The target was the Single Cache domain-containing protein: MNGKALFTNILLLGGLFCSASSAFSQSSPPTSEVAKQTEALVDKAAALIDSKGQEAFSAFRVKGSEWFHGDTYLFVYDLKANVLLNPAFPAREGTNVSGQKDTNGKLLHDVMIQTAETKGSGWVDYMFLRPGQTEPSHKWTYVKAVKINGTPGLVGSGFYSE

The starting binder was this nanobody, numbered sequentially along its chain: QVQLQESGGGLVQAGGSLRLSCAASGFSVSTWMMGWYRQAPGKEREFVAWINRNGKTSYADSVKGRFTISRDNAKNTVYLQMNSLKPEDTAVYYCARLLVRDGFMNFYWGQGTQVTVSS

Backbone model:
């Protein structure tokens, strides 16, 4: 399936061209128990991925576990925006999500990757589908940089505030 | 079959107003997330506004306070009231039905209506 147009930005690197860099907003959710729990979950998942690589993924797929229950699930991207793990939306695995926008036009996946690359970890908010629903809700996601068998990537999880 | 037909575009002076209409057939606008997007020449299509099934709305920062999305369920029509228009608002405006399924976002687009704002 080749719905992808050729990505041919001519990168004119040079002094004065700073065409519209998207201003990626990097806010945090209000302090709450669910936000703390989300950070802790992602930190724990990141440590497991760093130690086991992709062997960690089988644990993250177990429905009813600390990793996957209700609206809580983990996802993993490489830094080229390929989806390596999403047990809540498994049809996304193996797809590339670079350039995809949420319903508000936010480049949610690209912002996550930039956050992992530049800060190591951080929060991103966007509109996304809750598991089992047909309409997107506002979501706060914490992402953290990982190494997946030596390959750079990120792991994330979030909670819906609507 | 599903169809979206936009109307109400045209040429207007800066500071003026237009109301765009999106007449839908083949589904009810009351049960879907609906939106307006726009595309200026040489640019990517960008978000303007959406309204969800519960009537909650959202707007791009560039149009907040000037544009209002609404719908009339009896006429199966979605509207975009555009006030205080600026030359930067010049674009083809598209109505969309939004579907998010399995984490994929799909748009069903209308044909578009041209809005041109002269200075």
């Amino acid at each position: 399936m080749n719905g992808k147009a050729l990505f041919t930005n001519i990168l004119l690197l040079g002094g004065l061209f700073c065409s519209a860099s998207s201003a990626f907003s990097q806010s945090s959710p209000p302090t709450s128990e669910v936000a703390k729990q989300t950070e802790a979950l992602v930190d724990k998942a990141a440590a497991l991925i760093d130690s086991k690589g992709q062997e960690a993924f089988s644990a993250f797929r177990v429905k009813g576990s600390e990793w996957f229950h209700g609206d809580t699930y983990l996802f993993v991207y490489d830094l080229k925006a390929n989806v390596l793990l999403n047990p809540a939306f498994p049809a996304r695995e193996g797809t590339n999500v670079s350039g995809q926008k949420d319903t508000n036009g936010k480049l949610l996946h690209d912002v996550m990757i930039q956050t992992a690359e530049t800060k190591g970890s951080g929060w991103v908010d966007y509109m996304f589908l809750r598991p089992g629903q047909t309409e997107p809700s506002h979501k706060w996601t914490y992402v953290k940089a990982v190494k997946i068998n030596g390959t750079p990537g990120l792991v994330g999880s979030g909670f819906y505030s609507e | 079959q599903v169809q979206l037909q936009e109307s109400g575009g045209g040429l207007v002076q800066a500071g003026g107003s237009l109301r765009l209409s999106c007449a839908a057939s083949g589904f009810s606008v009351s049960t879907w997330m609906m939106g307006w997007y726009r595309q200026a020449p040489g640019k990517e299509r960008e978000f303007v506004a959406w309204i969800n099934r519960n009537g909650k709305t959202s707007y791009a920062d560039s149009v907040k306070g000037r544009f209002t999305i609404s719908r009339d369920n009896a006429k199966n029509t979605v509207y975009l009231q555009m006030n205080s228009l600026k030359p930067e608002d010049t674009a083809v405006y598209y109505c969309a039905r939004l579907l998010v399924r399995d984490g994929f976002m799909n748009f069903y687009w209308g044909q578009g209506t041209q809005v041109t704002v002269s200075s």

All structures and effects on binding described here were computed, and none has been tested experimentally.

The first step combined S28T and W32Y in CDR1, N52Y in CDR2 and V100A in CDR3. Neither CDR1 residue had a steady contact, whereas N52 hydrogen-bonded to target E135 and V100 rested against target L129 and P136. The set weakened predicted affinity relative to the starting baseline. No reliable pose emerged, but tyrosine may have crowded E135, or alanine may have left a nonpolar patch uncovered.

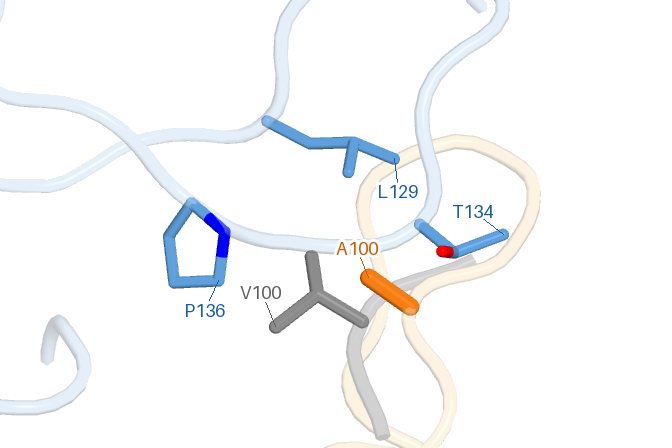
V100A beside target L129, T134 and P136, with the old side chain gray, the new one orange and target residues blue. Throughout, dashed lines are the polar contacts of just the one model drawn; the text goes by what most predictions agree on, which may be fewer bonds.

Step 2 made N52L, K56S, D102S and G103A. Besides the bond from N52 to target E135, the baseline had a salt bridge from K56 to target E162 and a backbone hydrogen bond from G103 to target R92, while binder D102 only grazed the surface. In a word, the prediction was worse. The variant could not be placed confidently; removing polar partners from two target glutamates was one plausible cost.

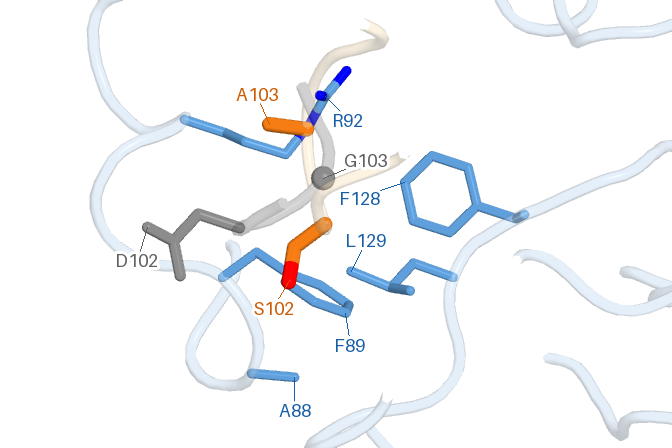
D102S and G103A overlaid on the baseline pose near target F89, R92 and L129.

Step 3 altered CDR3 with V100A, R101P, M105F and N106D. V100 covered target L129 and P136, M105 lay against target D102 and T103, and the other two made little or no contact. With these mutations, affinity was expected to fall. The pose was uncertain, though altered packing or a loop constrained by proline could have been responsible.

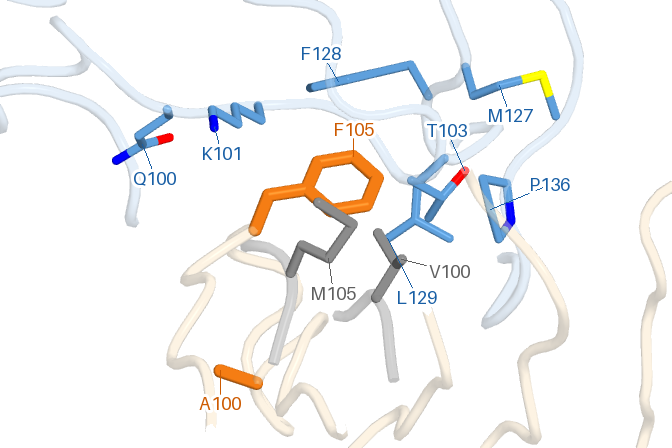
M105F and V100A near target K101, T103, L129 and P136.

Step 4 tested R53M alone, replacing a CDR2 arginine that packed against target E135 and formed a salt bridge with it. The variant underperformed the baseline in the predictions. It had no dependable pose, but methionine is long and flexible like arginine while lacking its charge and hydrogen-bond donors, which suggested that the polar tip mattered.

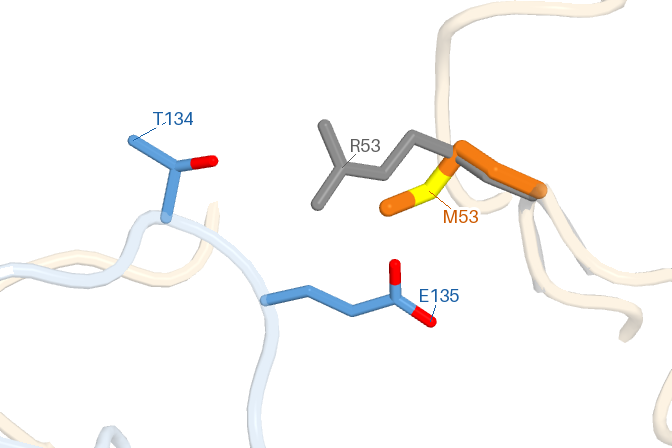
R53M overlaid on the baseline pose beside target T134 and E135.

Step 5 paired R53Y with M105R, changing the partner of target E135 and the methionine lying on target D102 and T103. The pair lowered predicted affinity. No convincing pose was found. Tyrosine could not supply the salt bridge, and arginine may have suited the methionine's packing site poorly.

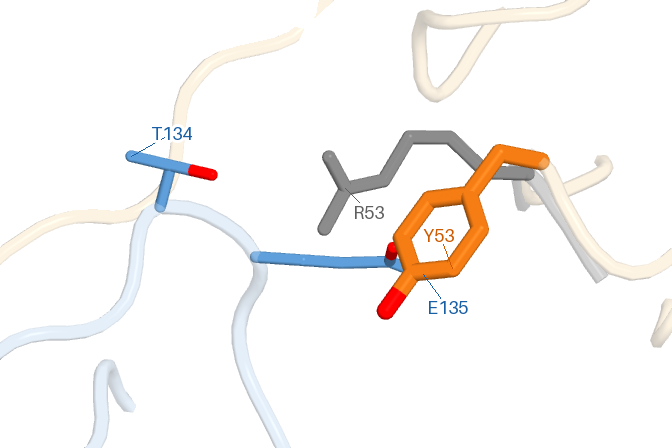
R53Y superimposed on the baseline pose near target T134 and E135.

Step 6 introduced N52K, at the asparagine that touched and hydrogen-bonded to target E135. Summed up briefly, the prediction was far better, and this variant became the baseline. K52 still packed against E135, while hydrogen-bonding to the backbone of target P136 and forming a salt bridge with target E162. Lysine's reach and positive charge probably suited this acidic region. Elsewhere, binder D102 gained a backbone hydrogen bond to target R92, S58 lost its bond to target N104, and F104 lost contact with target A91.

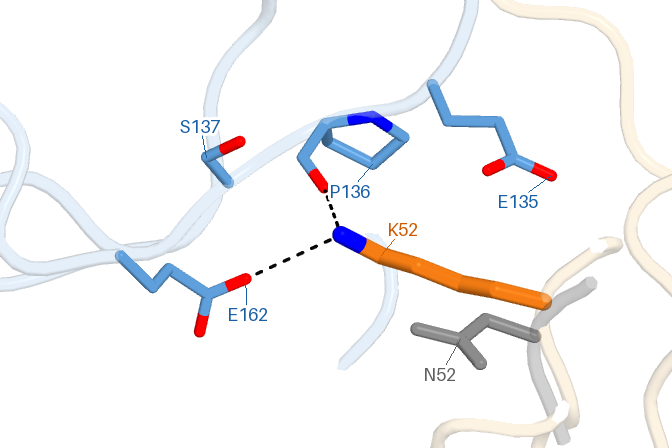
N52K among target E135, P136, S137 and E162.

Step 7 brought V100I, D102I, G103L and N106R into CDR3. V100 sat on target L129 and P136, and N106 had no steady partner. Binder D102 and G103 both made backbone hydrogen bonds to target R92, with D102 also touching target A91. Affinity was expected to rise with this set, and all four mutations were carried forward.

I102 kept the backbone bond and packed against target F89, R92, F128 and L129. L103 traded its bond for packing on target A91 and R92, I100 additionally reached target T103, and R106 remained free. S58 regained its bond to target N104, while F104 left target R92. Better coverage of a largely nonpolar patch was the likely benefit, although no mutation was tested alone.

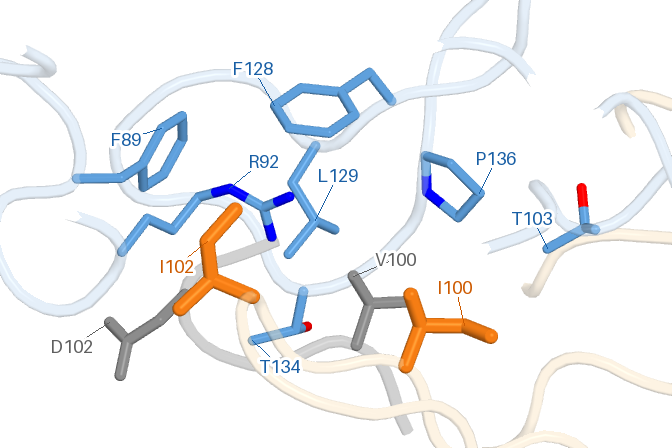
D102I and V100I with target F89, R92, T103, F128 and L129.

Step 8 combined S58D and I102D. In CDR2, S58 hydrogen-bonded to target N104, while I102 covered the patch around target F89 and F128. Against the new baseline, the pair's computed standing was far lower. There was no trustworthy pose to inspect, but two added negative charges could have disturbed either site.

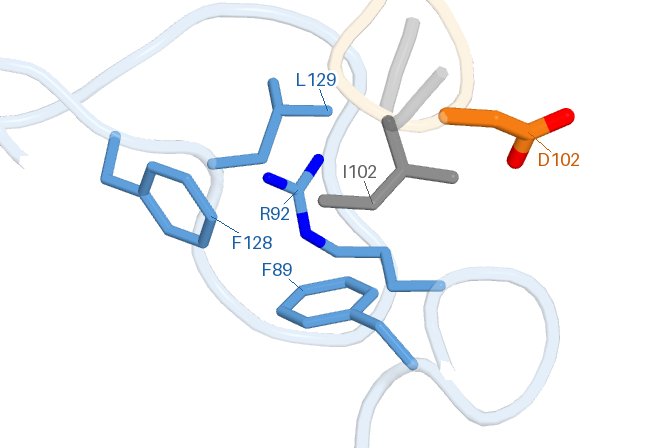
I102D overlaid on the baseline pose near target F89, R92, F128 and L129.

Step 9 paired S58D with L103G, changing the partner of target N104 and the leucine resting on target A91 and R92. This sharply weakened predicted affinity and left the pose unresolved. Glycine may have cost packing and loosened the loop, though S58D, shared with the previous step, could also explain the result.

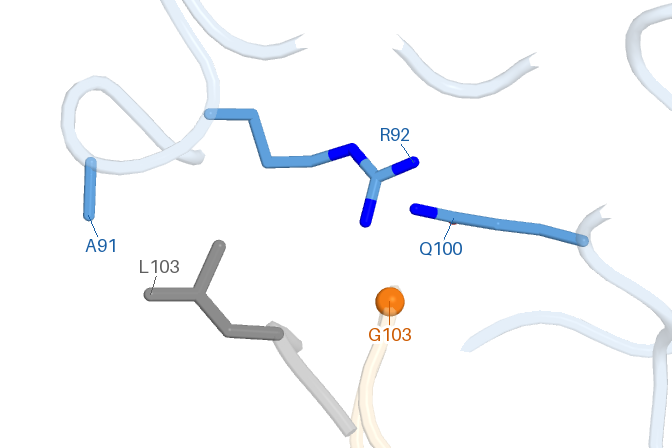
L103G overlaid on the baseline pose beside target A91, R92 and Q100.

Step 10 made W50L and K52S in CDR2. W50 hydrogen-bonded to target T103 and N104 and leaned on target M127, while K52 contacted target E135 and the P136 backbone. The predicted verdict was far worse. No clear pose emerged, but leucine lacks tryptophan's broad ring and hydrogen-bond donor, and serine lacks lysine's reach and charge, so both sites plausibly suffered.

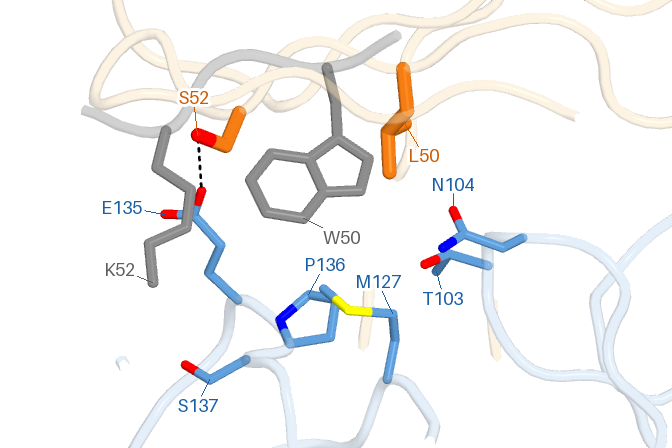
W50L and K52S near target T103, N104, M127, E135 and P136.

Step 11 tested R53K. By then, R53 hydrogen-bonded to target T134 and engaged target E135 through packing, a backbone hydrogen bond and a salt bridge. With lysine there, affinity was expected to hold about steady, and the baseline kept arginine. The pose shifted, and K53 retained only the packing and backbone bond to E135. Taken with R53M, this suggested that a nearby positive charge mattered more than one exact salt bridge.

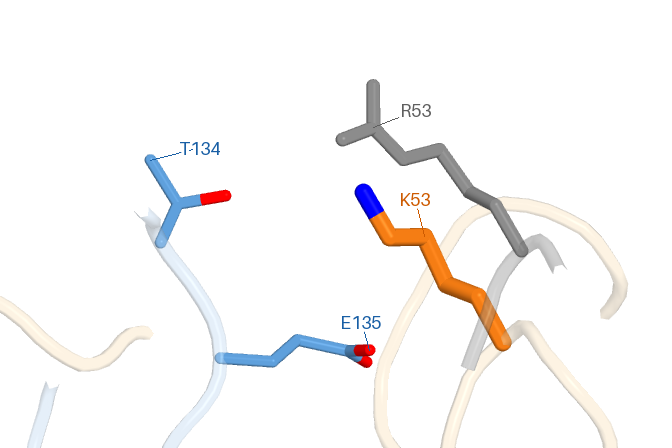
R53K beside target T134 and E135.

Step 12 joined N54S, at a CDR2 position without a steady contact, to I102D, at the isoleucine covering target F89, R92, F128 and L129. The variant trailed the baseline by a wide predicted margin. The aspartate only brushed F89, R92 and L129, and binder L103 moved from target A91 toward F89 and F128. Because S54 also made no steady contact, lost nonpolar packing at position 102 was the likelier cause.

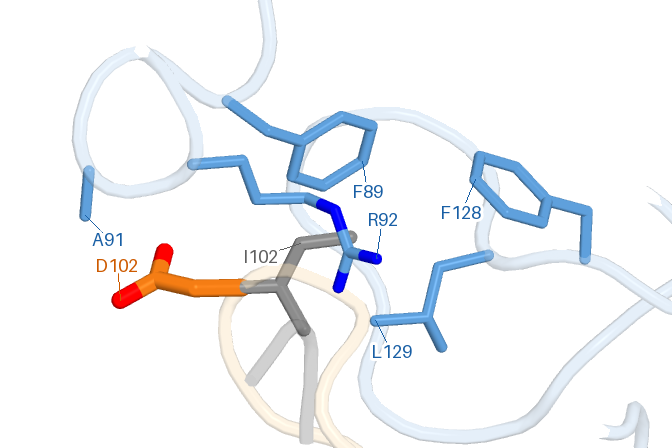
I102D among target F89, A91, R92, F128 and L129.

Step 13 introduced W50L and K52D, replacing the tryptophan on target T103, N104 and M127 and the lysine on target E135 and P136. These mutations greatly reduced predicted affinity. The pose was unreliable, but beyond the loss of the ring, aspartate may have been repelled by target E135 and E162.

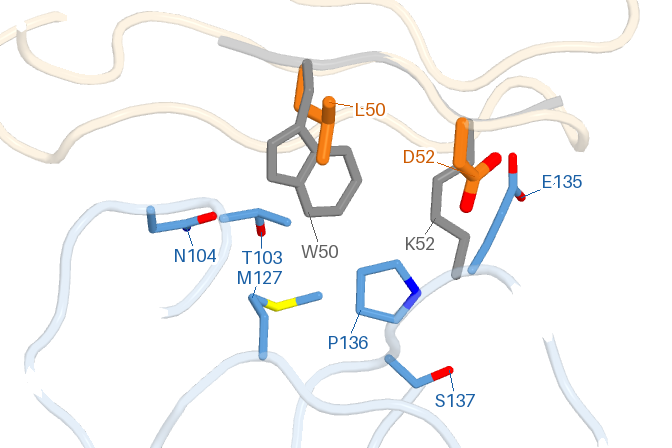
W50L and K52D overlaid on the baseline pose near target N104, M127 and E135.

Step 14 combined I100A and I102D. I100 touched target T103, L129 and P136, and I102 occupied the neighboring patch around target F128. Put briefly, the prediction was much worse. No firm placement was obtained; removing two branched side chains probably stripped CDR3 of much of its hydrophobic contact.

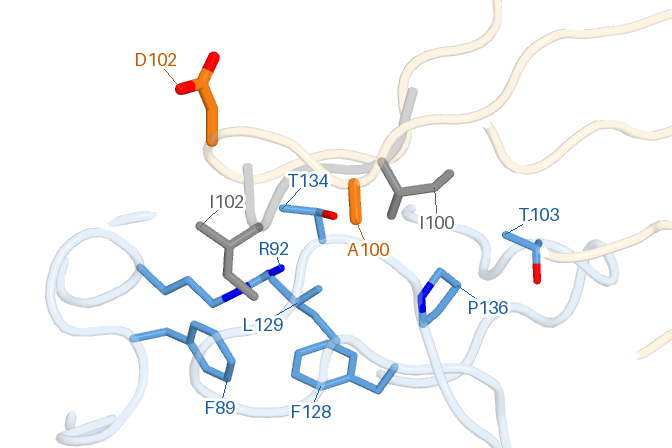
I100A and I102D with target F89, T103, F128, L129 and P136.

Step 15 made R53Y, I100A, R101Y and I102Q. R53 engaged target T134 and E135, both isoleucines met target L129, and R101 only skimmed the surface. A binder carrying all four was expected to lose a great deal of affinity. Its contacts could not be established, but lost charge in CDR2 and reduced packing in CDR3 were both plausible causes.

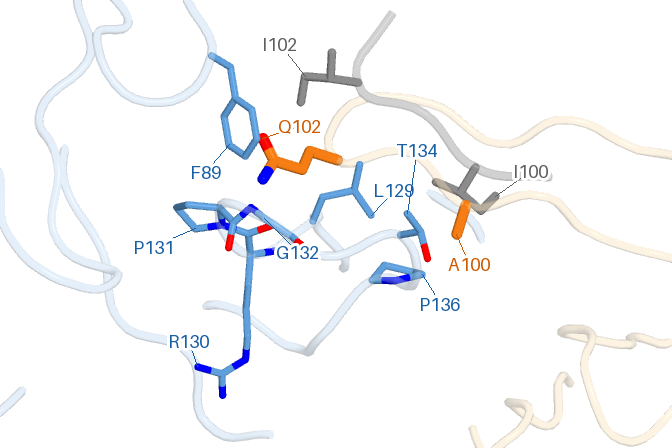
I102Q and I100A superimposed on the baseline pose near target F89, L129 and P136.

Step 16 combined W50Q, K52R, I100F and I102K. The original residues contacted the target around N104, E135, L129 and F89, respectively. In the predictions, this set fell far behind the baseline and gave no settled pose. A charge on the nonpolar patch or the missing tryptophan could have been responsible, so the milder K52R could not be judged separately.

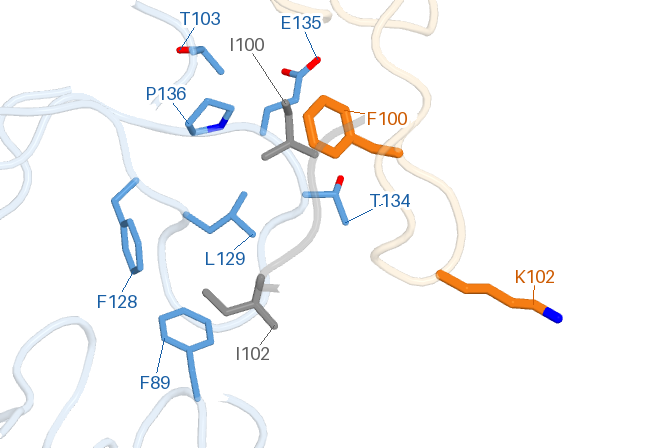
I100F and I102K overlaid on the baseline pose near target F89, F128, L129 and P136.

Step 17 paired N54S with I100V. N54 had no lasting contact, while I100 lay against target T103, L129 and P136. The pair improved predicted affinity, and both mutations entered the baseline. S54 still had no steady partner, and V100 kept L129 and P136 but no longer reached T103. These contacts did not explain the gain, and neither mutation could be credited alone.

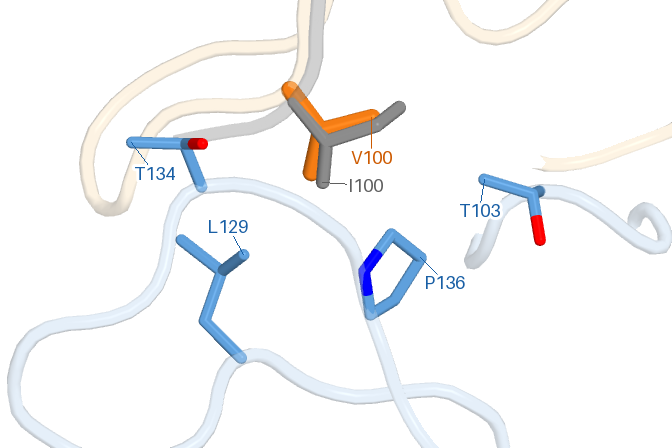
I100V near target T103, L129 and P136, with the previous binder laid onto the new pose.

The best design overall carried N52K, N54S, D102I, G103L and N106R. It had a confidently modeled interface and was predicted to bind far better than the start: QVQLQESGGGLVQAGGSLRLSCAASGFSVSTWMMGWYRQAPGKEREFVAWIKRSGKTSYADSVKGRFTISRDNAKNTVYLQMNSLKPEDTAVYYCARLLVRILFMRFYWGQGTQVTVSS

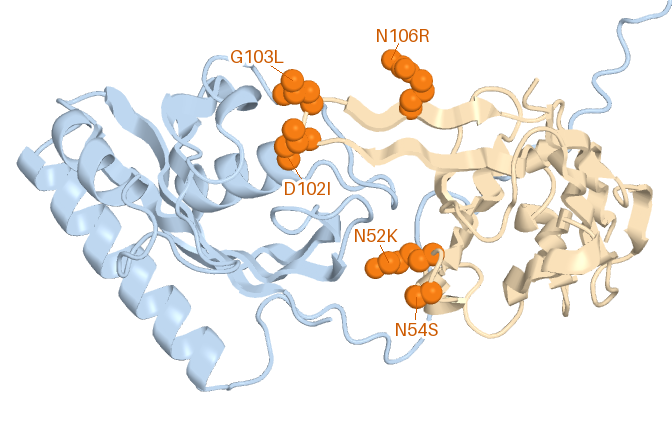
The final complex, with the target pale blue, the binder pale orange and side chains that differ from the start shown as orange spheres.

For this target, the predictions favored positive CDR2 side chains facing target E135 and E162: lysine at 52, arginine or lysine at 53, and the retained K56. In CDR3 they favored aliphatic residues, with I102 against target F89, R92 and F128, L103 against target A91 and R92, and valine sufficing at 100 over target L129 and P136.

The favored designs also kept W50 and S58 as hydrogen-bond partners for target N104, and M105 packed on target D102 and T103. Binder M33, Y37, F47 and L98 contacted the same target loop, and E44 paired with its K101, although these five were never varied.

The predictions disfavored removing the positive charge at 53. They also went against combinations that placed aspartate at 52, 58 or 102, shrank 100 to alanine or 103 to glycine, or replaced W50 or M105, though the individual cost of each of those mutations remained unresolved.